Mutating an antibody Fv against a DUF1292 domain-containing protein

The starting design is an antibody Fv that sits across strands and loops of a DUF1292 domain-containing protein from Negativicoccus succinicivorans. Its heavy chain meets an acidic stretch and a neighboring hydrophobic patch, while its light chain gathers around a target phenylalanine. None of the antibodies here has been made or assayed, so all structures and binding effects are predictions.

Target sequence: MNDTEVKERLAELGVVETEAEDEVLLVQDFADGRYAVITDSEGRAPETFAEELYWTLYADDGEFLWTVTIQDGAALADLLAAGAGDEDLITRMSDLRAKNTEEFLNRQ

Starting design: VH: EVQLVQSGAEVKKPGSSVKVSCKASGYTFSSSTISWVRQAPGQGLEWMGEIRLEKGTTYYAQKFQGRVTITADESTSTAYMELSSLRSEDTAVYYCAKLRLIFSVLSSWGQGTLVTVSS VL: NFMLTQPHSVSESPGKTVTISCTRSSGSSRLNDAQWYQQRPGSAPTTVIYREGFRSSGVPDRFSGSIDSSSNSASLTISGLKTEDEADYYCQSYDGRIVILVFGGGTKLTVL

Antibody residues carry H: for the heavy chain or L: for the light chain, and residues without a prefix belong to the target. Numbering runs sequentially along each chain and follows no antibody scheme.

The acidic stretch centers on Glu21, which hydrogen-bonds with H:Ser31, H:Thr33 and the backbone of H:Leu101. Beside it, H:Lys98 forms a salt bridge with Asp22, and H:Arg100 forms one with Glu23. H:Ile102 rests on Leu25, Val37 and Tyr58. In the light chain, L:Asn32, L:Asp33, L:Arg51 and L:Glu52 surround Phe64.

The mutation H:S31K, in CDR-H1, is expected to reduce affinity sharply. The original serine lies against Glu21 and hydrogen-bonds to its backbone, whereas the lysine mutant cannot be placed reliably on the target. Losing that short hydrogen bond may matter in this setting, but without a dependable structure the cause stays open.

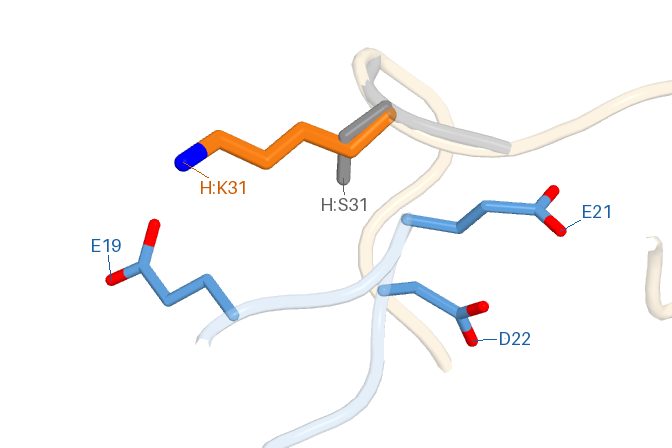
H:S31K is laid onto the earlier pose near Glu19, Glu21 and Asp22, with the old side chain in gray, the new one in orange and target residues in blue. Here and below, any dashes link polar atoms that lie close in one sampled model; the description keeps to bonds found in a majority of the models.

H:L99I, in CDR-H3, is computed to be very unfavorable. The leucine only grazes Glu21, yet the isomer leaves the model unsure how the antibody sits. Target contacts do not explain this. Isoleucine branches closer to the backbone, so it might disturb the shape of the loop.

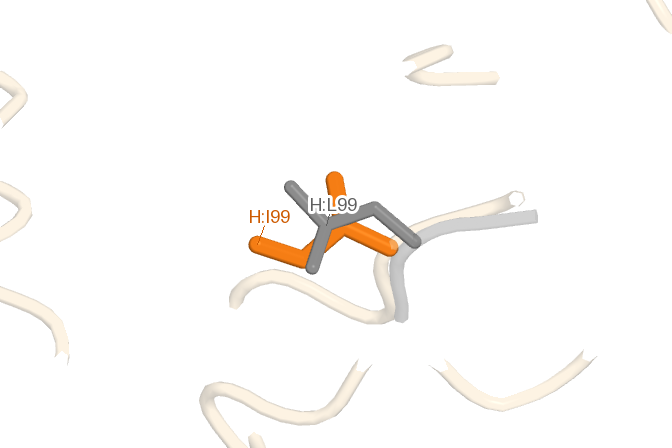
H:L99I is shown with no target residue near enough to draw.

With H:I102Y, the antibody is less likely to bind, by the model. The isoleucine fits against Leu25, Val37 and Tyr58, and its backbone hydrogen-bonds to Tyr58. No trustworthy arrangement emerges for tyrosine, whose ring and hydroxyl may be too bulky or polar for this patch. The starting design stays in place.

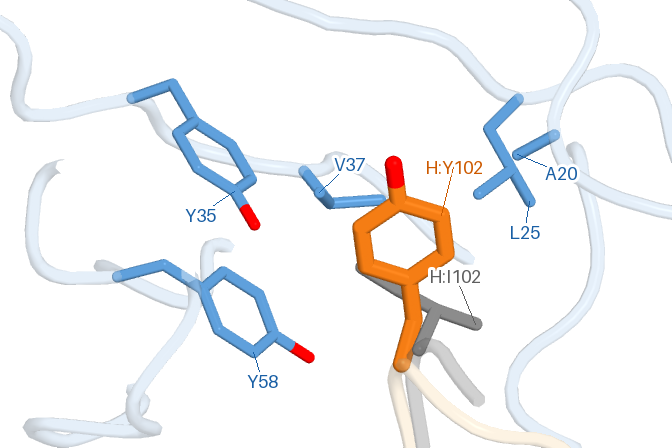
H:I102Y is shown among Ala20, Leu25, Tyr35, Val37 and Tyr58.

L:N32K, in CDR-L1, is expected to enhance affinity. The asparagine touches Phe64 and hydrogen-bonds to its backbone. Lysine gives up that bond but still lies against Phe64, and it adds a salt bridge with Glu63. A hydrocarbon stem ending in a positive charge seems well matched to an aromatic residue next to an acid. This mutant becomes the best design so far, and the next mutations are made on it.

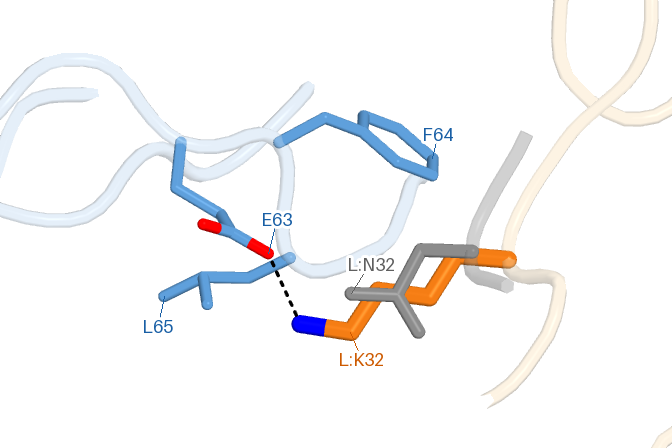
L:N32K is shown beside Glu63, Phe64 and Leu65.

Changing the same position again, L:K32V is predicted to be harmful. Valine keeps the contact with Phe64 but cannot pair with Glu63. The antibody also shifts on the target, and L:Arg97 loses its own salt bridge to Glu63. Since asparagine, lysine and valine all touch Phe64, the charge is probably what sets lysine apart. L:Lys32 stays.

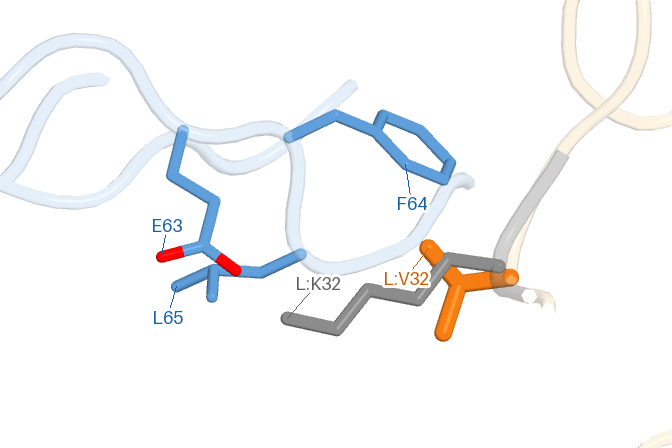
L:K32V is shown beside Glu63, Phe64 and Leu65.

The H:S31D mutant is inferior by the score to the best design so far. Aspartate still touches Glu21, but serine's hydrogen bond to the target backbone disappears, as does a bond from H:Thr33 to Glu21. Putting a negative charge beside Glu21 and Asp22 plausibly unsettles this small network.

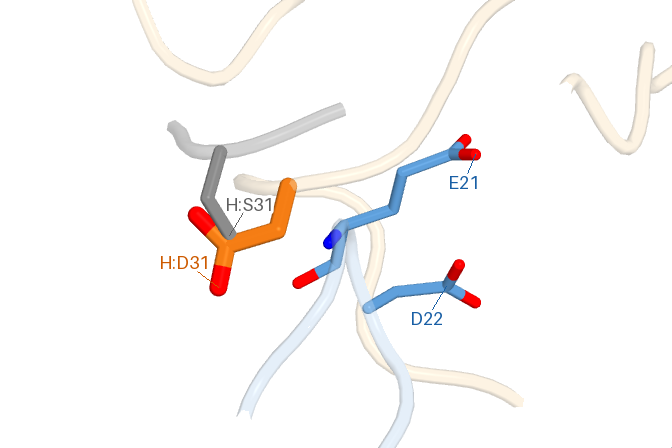
H:S31D is shown next to Glu21 and Asp22.

H:K98R is predicted to be very harmful. The lysine forms a salt bridge with Asp22, and although arginine retains the charge, the model finds no convincing binding position for the mutant. The broader, longer guanidinium-tipped side chain may fit poorly where lysine's compact amine does well.

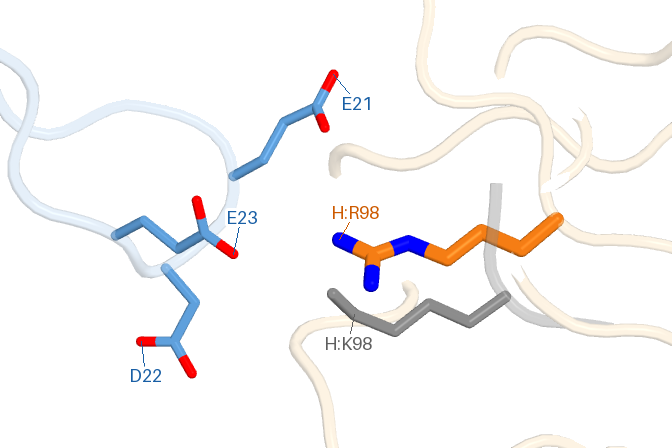
H:K98R is shown with Glu21, Asp22 and Glu23.

The double mutant H:S31L+H:K98T is far less likely to bind, by the model. Leucine has no hydroxyl to replace serine's bond with Glu21, and threonine has no charge to replace lysine's bridge with Asp22. The resulting complex is too uncertain to inspect. Both mutations remove polar groups facing the acidic stretch, but their shares of the damage cannot be separated.

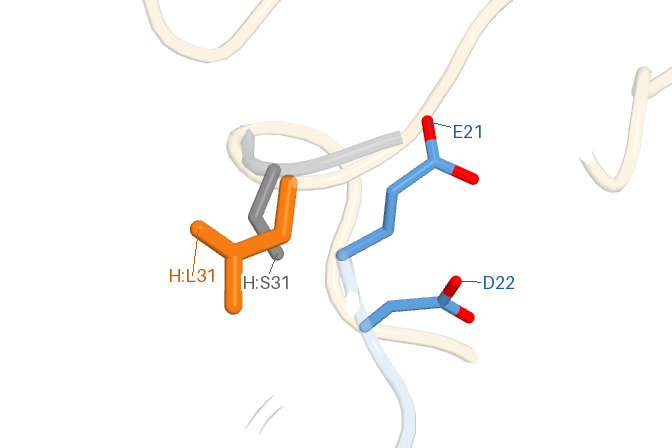
H:S31L, from the double mutant, is laid onto the earlier pose near Glu21 and Asp22.

For H:S31R+H:R100S, the computed effect is strongly unfavorable. Before the change, H:Ser31 bonds to Glu21, while H:Arg100 pairs with Glu23, hydrogen-bonds to the backbone of Gly43 and lies against Arg44 despite their like charges. Afterward the antibody has no well-defined placement. A short serine is unlikely to do the work of H:Arg100, though the new arginine may also contribute to the loss.

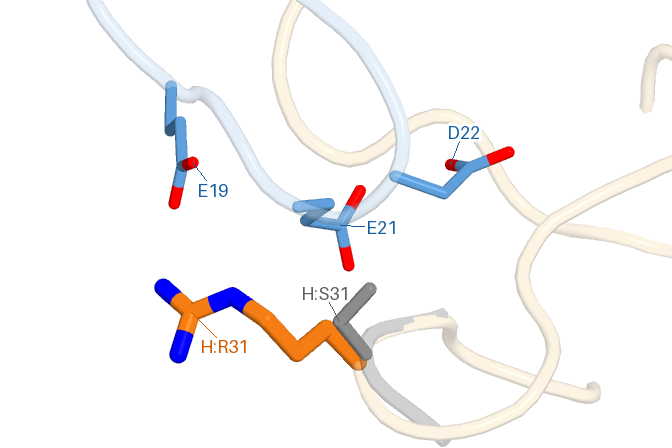
H:S31R, from the double mutant, is overlaid on the earlier pose near Glu19, Glu21 and Asp22.

H:S31K+H:I102L is expected to enhance affinity greatly. H:Lys31 trades serine's hydrogen bond for a salt bridge with Glu19, and it lies along Glu21 and Asp22. H:Leu102 keeps the contacts with Val37 and Tyr58, including the backbone hydrogen bond, though it no longer touches Leu25. Both mutations join L:N32K in the best design so far.

Recall that H:S31K alone is predicted to be very harmful in the starting design. Here it has both H:Leu102 and L:Lys32 for company, and the leucine is never tried alone, so neither new mutation can take sole credit. One possibility is that the other changes settle the antibody in a position from which lysine can reach Glu19.

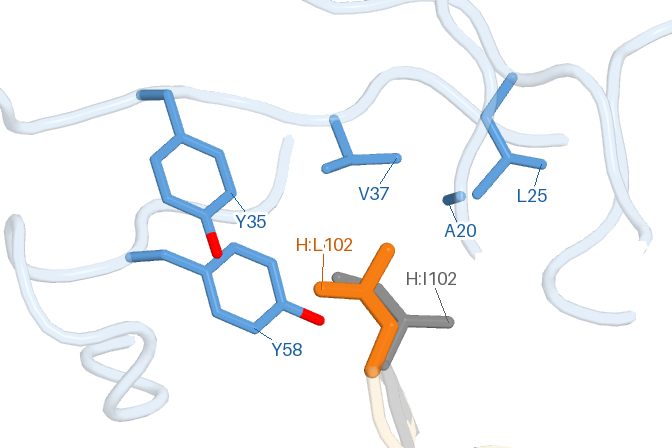
H:I102L, from the double mutant, is shown among Ala20, Leu25, Tyr35, Val37 and Tyr58.

Against this updated design, H:R100Y+L:S57H is far inferior by the score. Tyrosine cannot reproduce the salt bridge from H:Arg100 to Glu23, while L:Ser57 has only a glancing contact with Glu42 to lose. The mutant's own contacts cannot be read with confidence. The missing arginine is the likelier cause, although this pair does not isolate it.

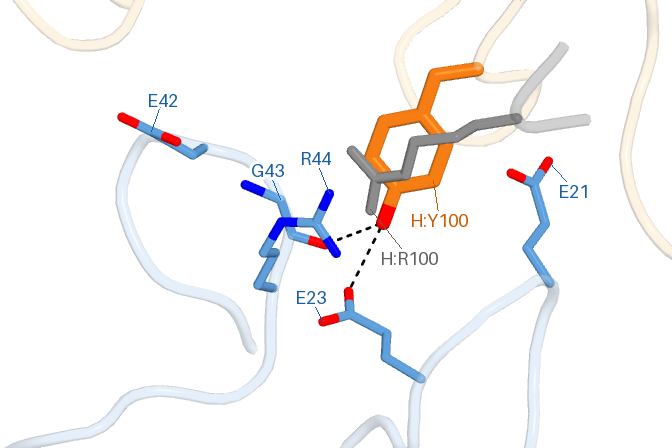
H:R100Y, from the double mutant, is shown with Glu21, Glu23, Glu42, Gly43 and Arg44.

H:R100Y+L:R51Y is expected to reduce affinity severely. It removes the partner of Glu23 again and replaces L:Arg51, which rests against Phe64, with another aromatic ring. The model settles on no reliable complex. Taking two positive charges away from an interface with such an acidic target is a plausible reason.

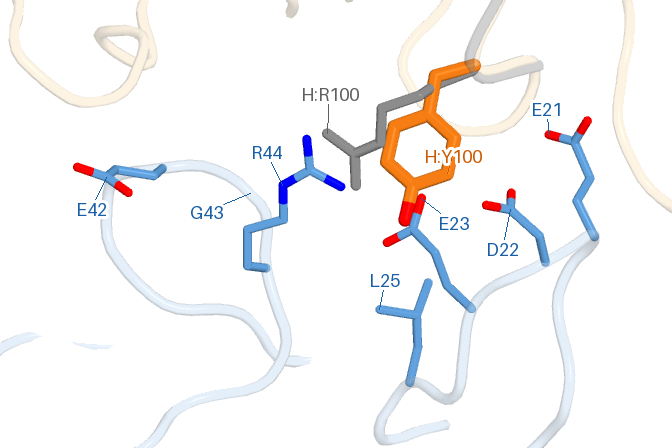
H:R100Y, from the double mutant, is laid onto the earlier pose with Glu21, Asp22, Glu23, Leu25, Glu42, Gly43 and Arg44.

The single mutation H:R100H is computed to be highly unfavorable. Histidine is shorter than arginine and mostly uncharged at neutral pH, so it probably cannot engage both Glu23 and the backbone of Gly43. Once more the binding geometry is uncertain. This time nothing else changes, which shows that replacing H:Arg100 can be enough for a large predicted loss.

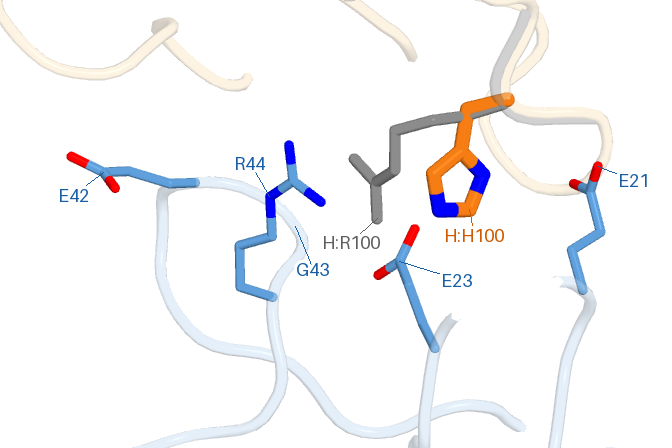
H:R100H is overlaid on the earlier pose with Glu21, Glu23, Glu42, Gly43 and Arg44.

L:R51E, a charge reversal in CDR-L2, makes the antibody much less likely to bind, by the model. Glutamate retains the contact with Phe64, and it touches and hydrogen-bonds to Tyr58. Contacts also appear elsewhere: H:Phe103 meets Leu25, L:Lys32 presses against Glu63, and L:Arg55 forms a backbone-to-backbone hydrogen bond with Ser41. However, the backbone of H:Leu102 loses its bond to Tyr58. That loss, along with extra negative charge facing an acidic protein, may outweigh the gains, and the arginine is kept.

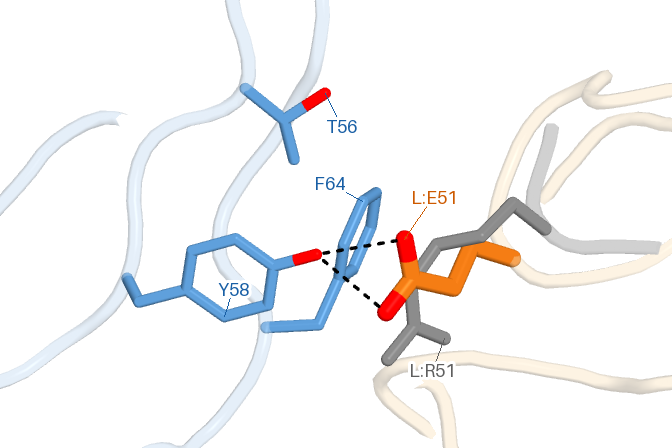
L:R51E is shown with Thr56, Tyr58 and Phe64.

In CDR-L3, L:G96V is predicted to be helpful. Glycine makes no lasting contact with the target, whereas valine sits against Glu63. The added surface probably helps, and valine may also limit the flexibility of the loop. The mutation is carried forward into the best design so far.

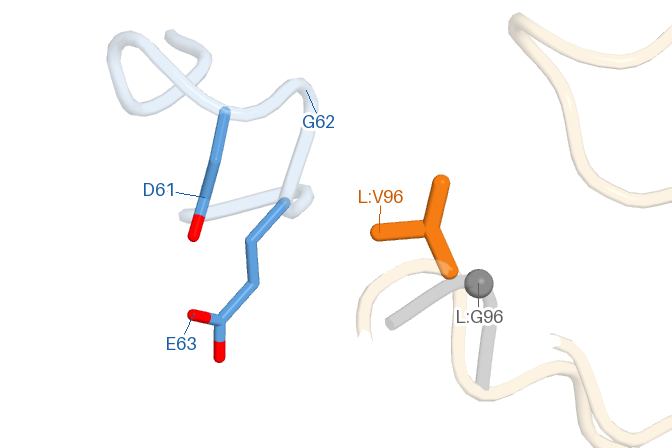
L:G96V is shown near Asp61, Gly62 and Glu63.

The framework mutation L:Y50R is predicted to be harmless, with no clear benefit. Tyrosine hydrogen-bonds to the backbone of Glu42; arginine bonds to the backbone of Ser41 instead and leans on Glu42. H:Arg100 and L:Ser57 gain hydrogen bonds to Glu42, but L:Glu52 loses its bond to Thr67 and L:Phe54 loses touch with Gly43. These exchanges appear to cancel, and the tyrosine stays.

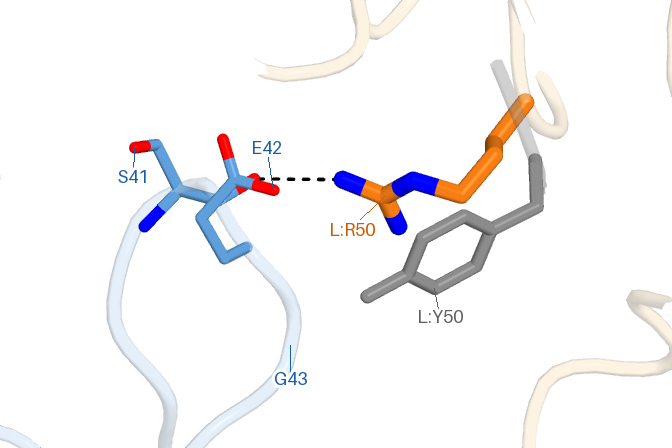
L:Y50R is shown beside Ser41, Glu42 and Gly43.

H:T33R is markedly inferior by the score. Threonine hydrogen-bonds to Glu21 through both its backbone and its side chain, and arginine replaces these bonds with packing and a salt bridge. Elsewhere, H:Arg100 gains a bond to the backbone of Glu42 and H:Leu102 reaches Leu25, while L:Arg97 stops resting against Asp61. Glu21 seems better served here by close hydrogen bonds than by a bulky opposite charge.

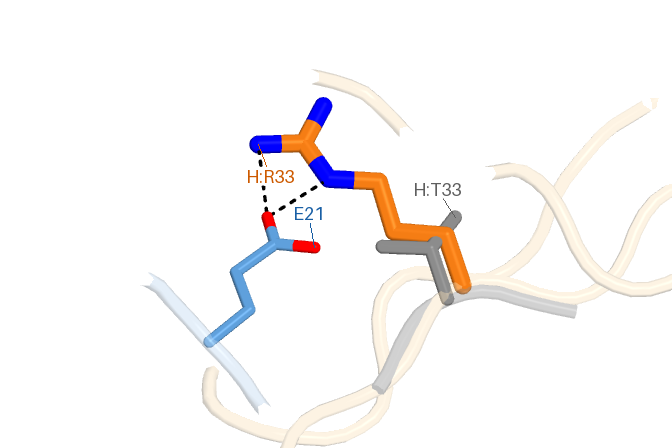
H:T33R is shown with Glu21.

H:K98R, now made in a design carrying H:Lys31, H:Leu102 and L:Val96, is again expected to reduce affinity sharply. In this setting the contacts can be inspected. Arginine keeps the salt bridge with Asp22 but brings its charge close to Arg44. Meanwhile H:Lys31 loses contact with Asp22, H:Thr33 loses a hydrogen bond to Glu21, and H:Arg100 no longer lies against Arg44. Repulsion and crowding could account for both results with this mutation.

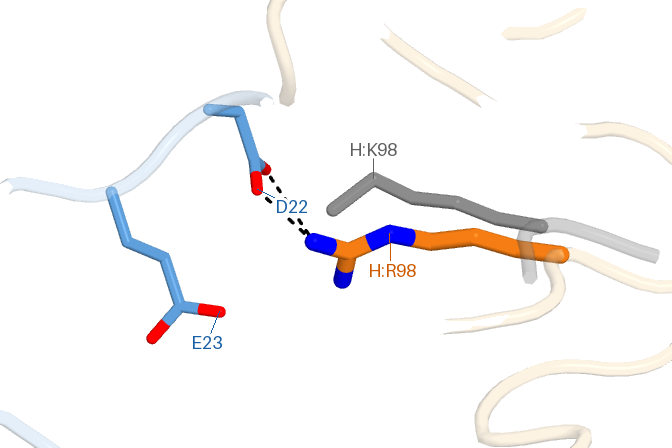
H:K98R is shown with Asp22 and Glu23.

The best design overall is H:S31K+H:I102L+L:N32K+L:G96V. It is far superior to the starting design by the score, and its interface is modelled with confidence.

Final design: VH: EVQLVQSGAEVKKPGSSVKVSCKASGYTFSKSTISWVRQAPGQGLEWMGEIRLEKGTTYYAQKFQGRVTITADESTSTAYMELSSLRSEDTAVYYCAKLRLLFSVLSSWGQGTLVTVSS VL: NFMLTQPHSVSESPGKTVTISCTRSSGSSRLKDAQWYQQRPGSAPTTVIYREGFRSSGVPDRFSGSIDSSSNSASLTISGLKTEDEADYYCQSYDVRIVILVFGGGTKLTVL

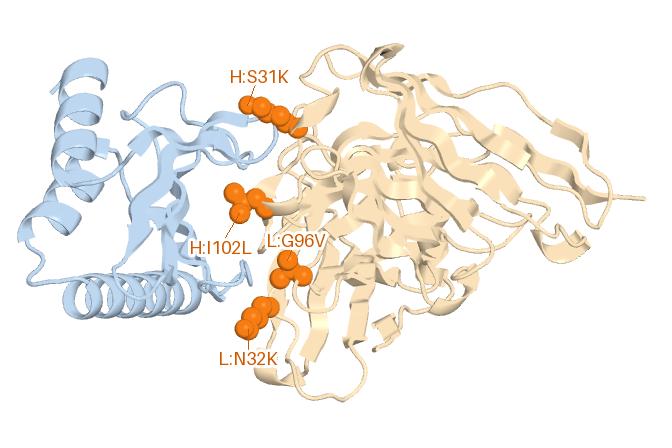
The whole final complex is shown with the target in pale blue, the antibody in pale orange and the side chains that differ from the start as orange spheres.

The predictions favor a binder that meets the acidic stretch from Glu19 to Glu23 with well-placed positive charges and short hydrogen bonds. That means lysine at H:98 for Asp22, arginine at H:100 for Glu23 and the Gly43 backbone, and a small hydrogen-bonding threonine at H:33 for Glu21. Lysine at H:31 adds a bridge to Glu19, but it is favored only in designs that also carry H:Leu102 and L:Lys32. The hydrophobic patch suits an aliphatic side chain at H:102, where the final leucine touches Tyr35, Val37 and Tyr58 and keeps its backbone bond to Tyr58, while H:Phe103 covers Leu25.

On the light chain, the predictions favor keeping L:Arg51 against Phe64 and Tyr58, and surrounding Glu63 with L:Lys32, L:Val96 and L:Arg97. Position L:50 accepts either tyrosine or arginine. They argue against acids at H:31 or L:51, tyrosine at H:102, and loss of the charge at H:100 or L:32. Positive charge has to fit as well, since arginine is disfavored at both H:33 and H:98, and even a conservative change at a position with little target contact, such as H:L99I, can carry a large predicted cost.